Mutating a minibinder against a prolyl 4-hydroxylase domain protein

The target is a prolyl 4-hydroxylase alpha subunit Fe(2+) 2OG dioxygenase domain-containing protein from Gammaproteobacteria.

Target sequence: MALNVKTRILFYSKRLSIYLVRYPEGHKVVPHVDMVSEGRLYKLNCVLVKPKTGGEFTCEKNVFNLFGRVILFRPDLYQHRVSKIERGNRWLLSFALTQN

Starting binder: MSRAEELLSEIAERDEDGNYRSFRFFDEDDIDELAENADEIVASRDHVDRAHRVLFYAHHSGIDGEGQRAVYRRVEEAAR

The two are predicted to dock like this:
């Protein structure tokens, strides 16, 4: 229960989606690239709550990254990961925007 | 009302404008339940479209156990 990833779609349309995710202690995101069929995908990730240790986001290239708190990047182009959360939870508010 | 529709109405309901939203958080248990109802889901374009969105965001949020990946692949193929 406390170990599950919790997700809620706050808004989803053709161009914009907004979702809220809680990552529990012990969770990690392996290096990957998001697949898209056409166009460009941008993500603006707002880390609302950082875990006490671990859970650090790393991406090959960001448009900008404000101390791991507000990150604008192309998940469709650049490999990214999140290290294992050793203590605490990570709460993420994500805005995903598609463009031609 | 079928179980697939019951679940999707909570986690991937369409409004009048055609946008999707979840009325509650969903997790691995909900994705497992979608998988248990996969035959019904893949038989309806509306269910496929809604489930595909949920499964896409679940997968990219890290909900990707073996059974969860299997249902995602099945729904993704049906969505094409």
């Amino acid at each position: 229960m406390a170990l599950n990833v919790k997700t809620r779609i706050l808004f989803y349309s053709k161009r914009l989606s907004i979702y809220l995710v809680r990552y529990p202690e012990g969770h990690k995101v392996v290096p990957h690239v998001d697949m898209v069929s056409e166009g460009r995908l941008y993500k603006l990730n707002c880390v609302l709550v950082k875990p006490k240790t671990g859970g650090e986001f790393t991406c090959e290239k960001n448009v900008f990254n404000l101390f791991g708190r507000v990150i604008l990047f192309r998940p469709d182009l650049y490999q990214h990961r999140v290290s294992k959360i050793e203590r605490g939870n990570r709460w993420l508010l994500s805005f995903a925007l598609t463009q031609n | 009302m079928s179980r697939a529709e019951e679940l999707l109405s909570e986690i991937a309901e369409r409004d009048e404008d055609g946008n999707y939203r979840s009325f509650r958080f969903f997790d691995e248990d909900d994705i497992d339940e979608l998988a248990e109802n996969a035959d019904e889901i893949v038989a309806s374009r509306d269910h496929v479209d809604r489930a595909h969105r949920v499964l896409f965001y679940a997968h990219h949020s890290g909900i990707d156990g073996e059974g969860q990946r299997a249902v995602y692949r099945r729904v993704e193929e049906a969505a094409r």

All structures and outcomes here are computed, with each verdict resting on a predicted interface's score rather than an experiment.

The variant F25->E/Y57->L scores far below the starting design. Binder F25 lies against target K6, T7, R8, L20 and W91, while binder Y57 contacts target Y12 and Y19 and hydrogen-bonds to S17. The variant cannot be placed reliably. A carboxylate probably suits the greasy L20/W91 surface poorly, though either mutation could be responsible.

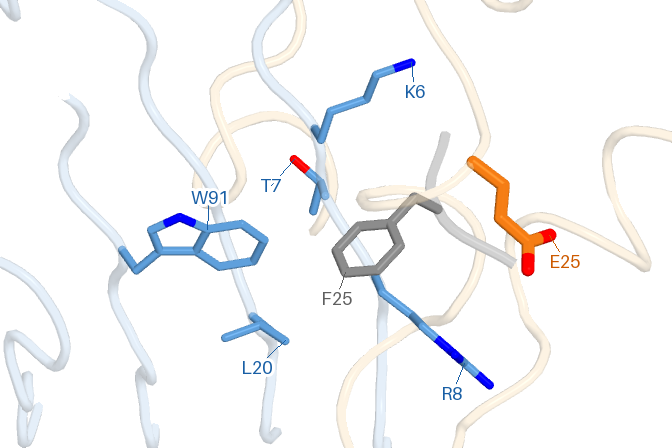
F25->E laid onto the earlier pose, with the old side chain gray, the new one orange and target K6, T7, R8, L20 and W91 blue. Each close-up shows one of several predicted models, with close polar atoms joined by dashes; a bond that most other predictions lack is treated as absent in the text.

S22->G/D27->Y is predicted to diminish binding sharply. In the binder's loop, S22 hydrogen-bonds with target R8 and I9, and D27 forms a salt bridge to target K6 and a hydrogen bond to N4. No dependable pose emerges, perhaps because glycine loosens the loop while tyrosine removes the complementary charge.

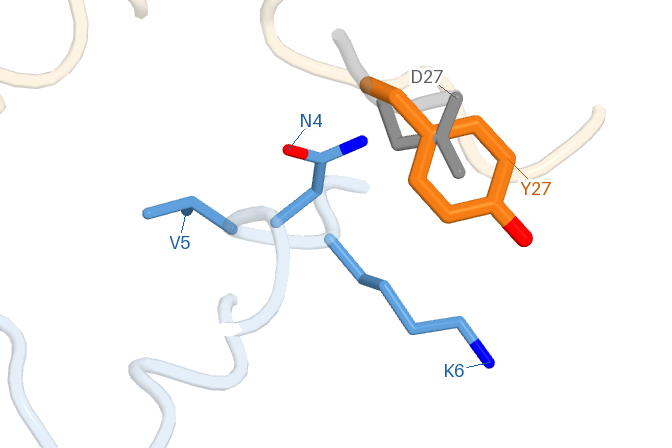
D27->Y beside target N4, V5 and K6.

E28->H/S61->D is superior by the score and becomes the best design so far. On binder helix 3, S61 only grazes the target, whereas D61 hydrogen-bonds to target Y23 and, through its backbone, to H27. On helix 2, H28 trades target N4 and V5 for A2, and binder D27 loses some contacts. The new bonds may outweigh those losses, but neither mutation is tested alone.

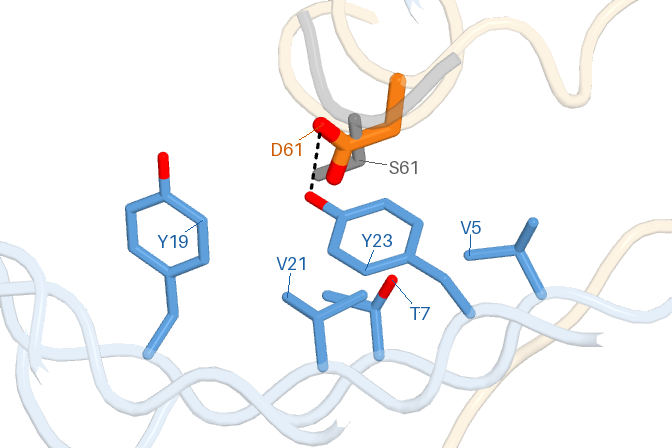
S61->D among target Y19, V21 and Y23.

R21->I/F25->W is far inferior to that design by the score. R21, on binder strand 2, just brushes target I9 and L10, and isoleucine makes no lasting contact. W25 meets the same target residues as phenylalanine, but the binder shifts, possibly to accommodate the larger ring.

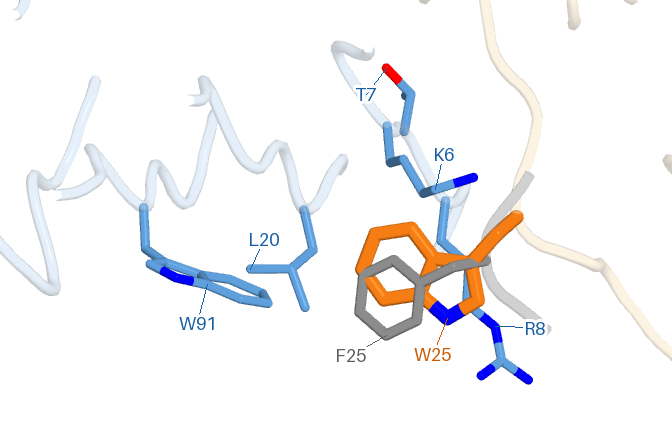
F25->W with target K6, T7, R8, L20 and W91.

F26->H/D61->E is expected to reduce affinity greatly. Binder F26 pairs its backbone with target T7 and rests against I9, while binder D61 bonds to target Y23. The variant's placement is uncertain. Histidine offers less hydrophobic surface, and the longer glutamate may overshoot its partner.

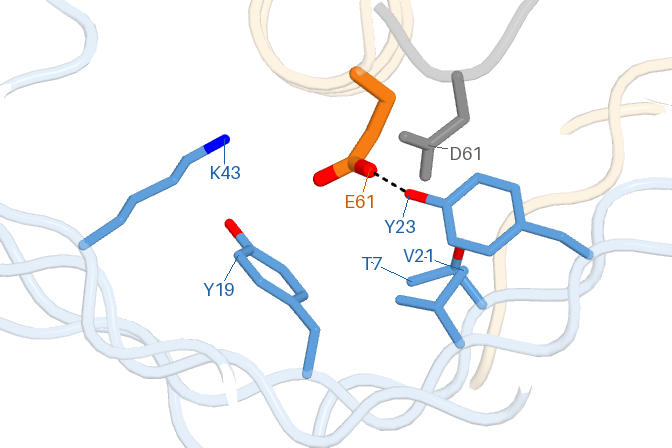
D61->E near target Y19, V21, Y23 and K43.

Y57->V/D61->N scores above the best design so far, and both mutations are kept. Binder Y57 was by now touching target I9 and Y19, and valine reaches Y12 as well. N61 lies against target V21 and bonds through its backbone to Y23. Binder D27 regains its contacts, although binder H28 leaves target A2 and binder R53 loses its bond to target Y12. Compact, neutral side chains may seat helix 3 better on this largely hydrophobic sheet.

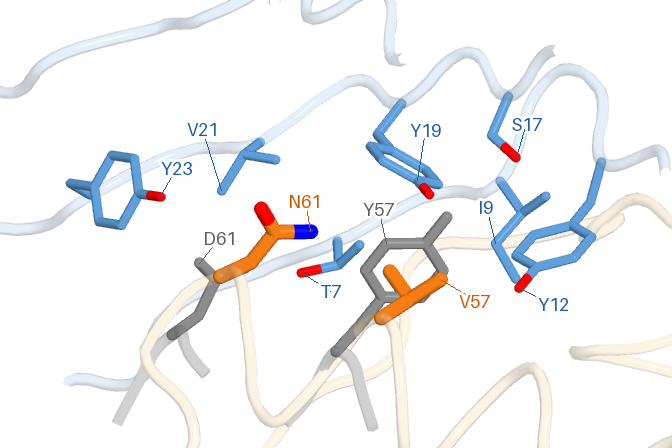
Y57->V and D61->N facing target I9, Y12, Y19, V21 and Y23.

H60->Y/N61->S scores far below the updated design. On helix 3, H60 touches target D34 and N61 engages target V21 and Y23. The variant has no trustworthy pose. Serine made little contact here in the starting design, so shortening this side chain may give up useful packing.

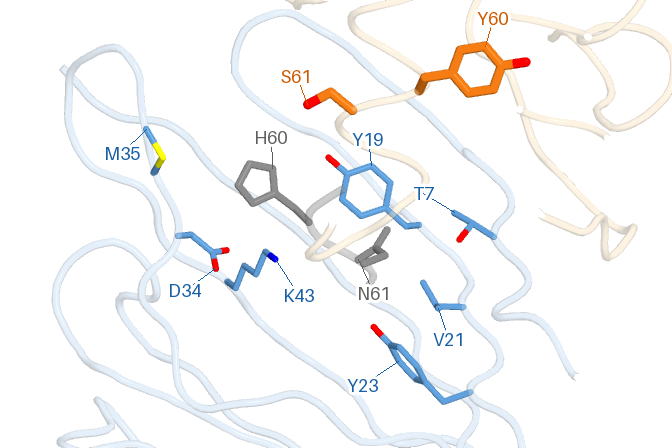
H60->Y and N61->S laid onto the earlier pose, near target V21, Y23, D34 and K43.

H28->E/H60->Y is predicted to boost binding and is carried forward. Where histidine simply touched target D34, Y60 hydrogen-bonds to it and leans on target Y19 and K43, a plausible fit for a long ring tipped with a hydroxyl. Binder R53 recovers its bond to target Y12, and binder N61 gains contact with target Y19. Position 28 stays peripheral, so tyrosine is the likelier contributor, which also casts suspicion on N61->S in the previous variant.

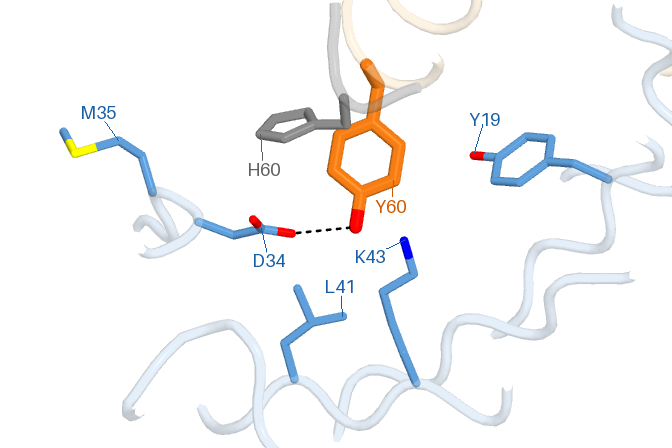
H60->Y with target Y19, D34, M35, L41 and K43.

With N19->M/R24->D, predicted affinity falls steeply. N19, on binder strand 2, sits against target F11 and S13, while loop residue R24 only skims target T7 and R8. An aspartate near R8 might look attractive, but the model finds no reliable arrangement, and the contacts do not identify the cause.

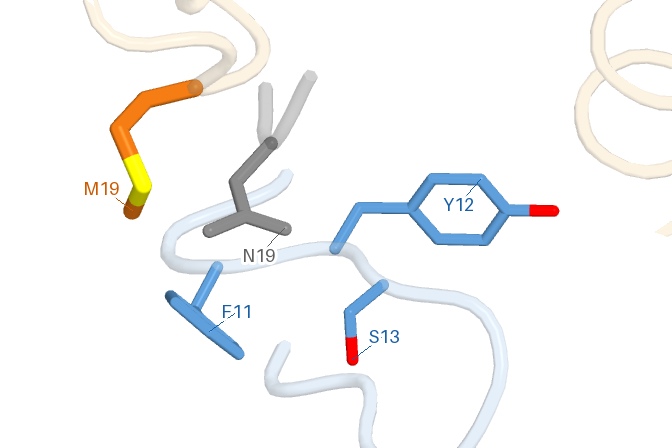
N19->M beside target F11, Y12 and S13.

Y20->N/E28->V is also far inferior by the score. Binder Y20 both pairs its backbone with target Y12 and packs against it, whereas binder E28 hardly reaches the target. The variant's pose is unresolved. Losing the aromatic ring may undermine the strand pairing, and valine is also a poorer helix former than glutamate.

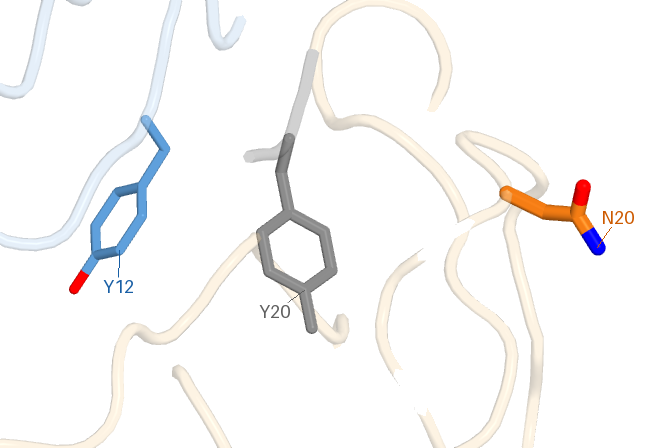
Y20->N laid onto the earlier pose, next to target Y12.

F23->I/E28->D scores below the best design so far. Binder F23 only grazes target R8, I23 adds a backbone hydrogen bond to it, and position 28 remains marginal. Farther away, binder Y60 gives up its packing with target Y19 and its bond to D34, bonding to the M35 backbone instead. That rearrangement may account for the drop.

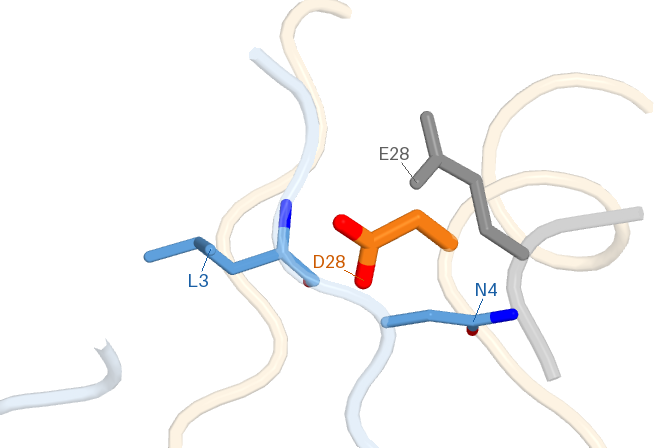
E28->D near target L3 and N4.

R21->Y/I63->L is expected to reduce affinity substantially. Binder Y21 gains packing against target L10, but L63 loses the loop contact that isoleucine made with target V5. New contacts appear at target T7 and M35, while binder N19, S22 and D27 each lose an interaction. The gains apparently fail to offset a looser hold along the target's strand.

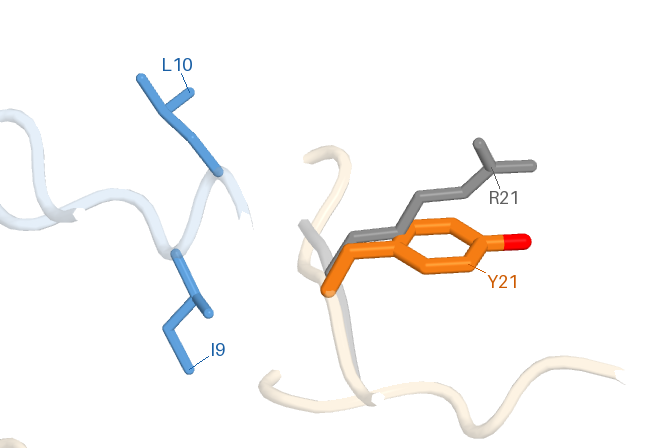
R21->Y alongside target I9 and L10.

R24->K/E28->W scores far below the best design so far. Both binder positions stay at the fringe, 24 near target T7 and R8 and 28 near N4, and binder Y60 even adds a hydrogen bond to target K43. The contacts do not explain this result.

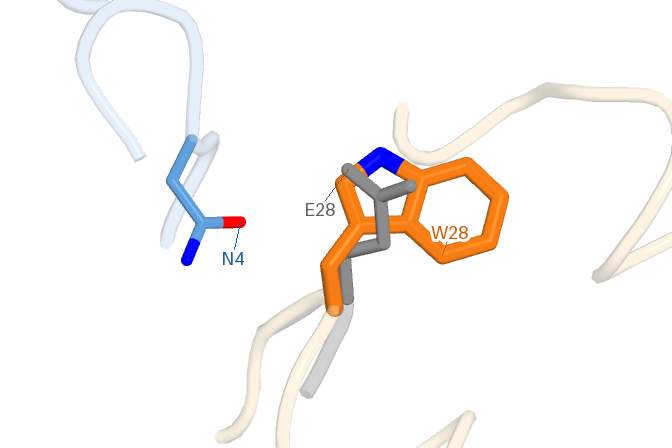
E28->W next to target N4.

For Y20->F/V57->L, the prediction is greatly diminished binding. Binder Y20 and V57 both contact target Y12, with the valine also fitting against I9 and Y19. No credible pose remains. Both variants containing L57 fare badly, hinting at a problem of shape, since the larger tyrosine is tolerated. The missing Y20 hydroxyl could matter too.

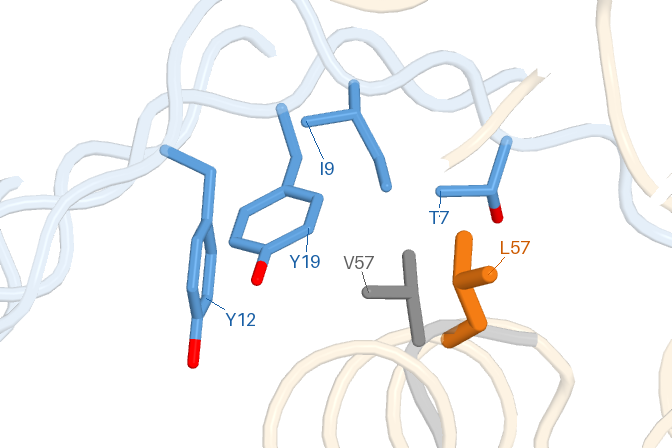
V57->L among target T7, I9, Y12 and Y19.

S22->N/E28->D is inferior by a wide margin in the score. Binder N22 keeps its backbone pairing and packing with target I9, but loses serine's side-chain bond to that backbone and the contacts with target R8. Binder N19 also leaves target F11, while D28 stays peripheral. Serine's short hydroxyl side chain probably fits this close approach better than an amide.

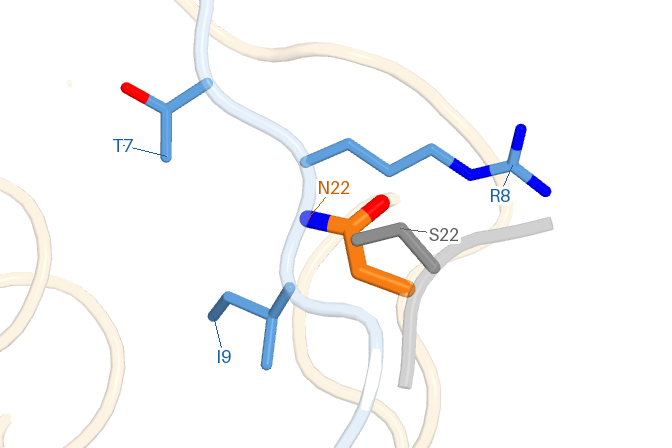
S22->N against target T7, R8 and I9.

Y20->W/F26->Y is predicted to diminish binding strongly. Binder W20 retains the contacts with target Y12, and Y26 those with target T7 and I9, yet the pose moves. Binder F23 and E28 gain contacts, while R53 lets go of target Y12 and S22 stops packing against target R8. The bulkier rings may keep their partners at the expense of the surrounding fit.

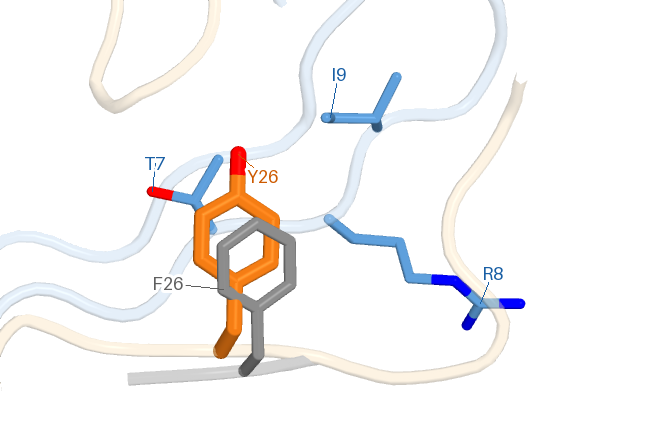
F26->Y with target T7, R8 and I9.

The best design overall carries Y57->V/H60->Y/S61->N, with position 28 back at its original glutamate. It scores far above the start, and its interface is predicted with confidence.

Final binder: MSRAEELLSEIAERDEDGNYRSFRFFDEDDIDELAENADEIVASRDHVDRAHRVLFVAHYNGIDGEGQRAVYRRVEEAAR

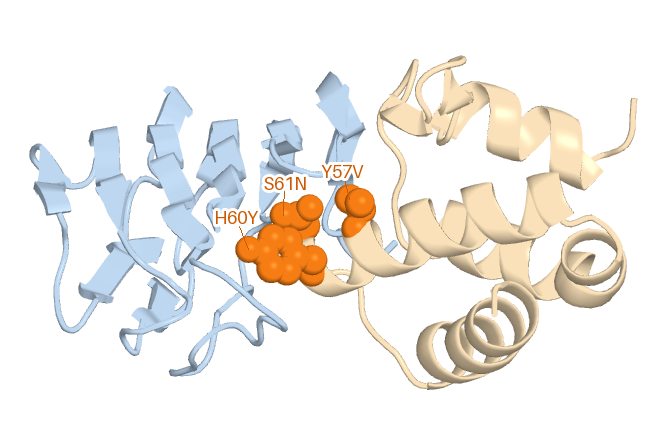
The final complex, with the target pale blue, the binder pale orange and the changed side chains V57, Y60 and N61 as orange spheres.

The predictions favor a binder that follows the target from N4 to S13, pairing the backbones of binder Y20, S22 and F26 with target Y12, I9 and T7. Along this stretch they favor keeping tyrosine at 20, a small hydroxyl at 22, phenylalanines at 25 and 26, and an acid at 27 facing target K6. Binder N19 and I63 add contacts at either end.

On helix 3, the preferred combination is a compact valine at 57 against target I9, Y12 and Y19, a tyrosine at 60 reaching target D34 and K43, and a neutral amide at 61 beside target V21 and Y23. Binder R53 and F56 support it by contacting target Y12.

The predictions argue against enlarging the aromatics at 20, 25 and 26 or replacing them with polar residues, against leucine at 57, and against assuming that fringe positions are free to change. Because the mutations came in pairs, each single-position preference remains an inference.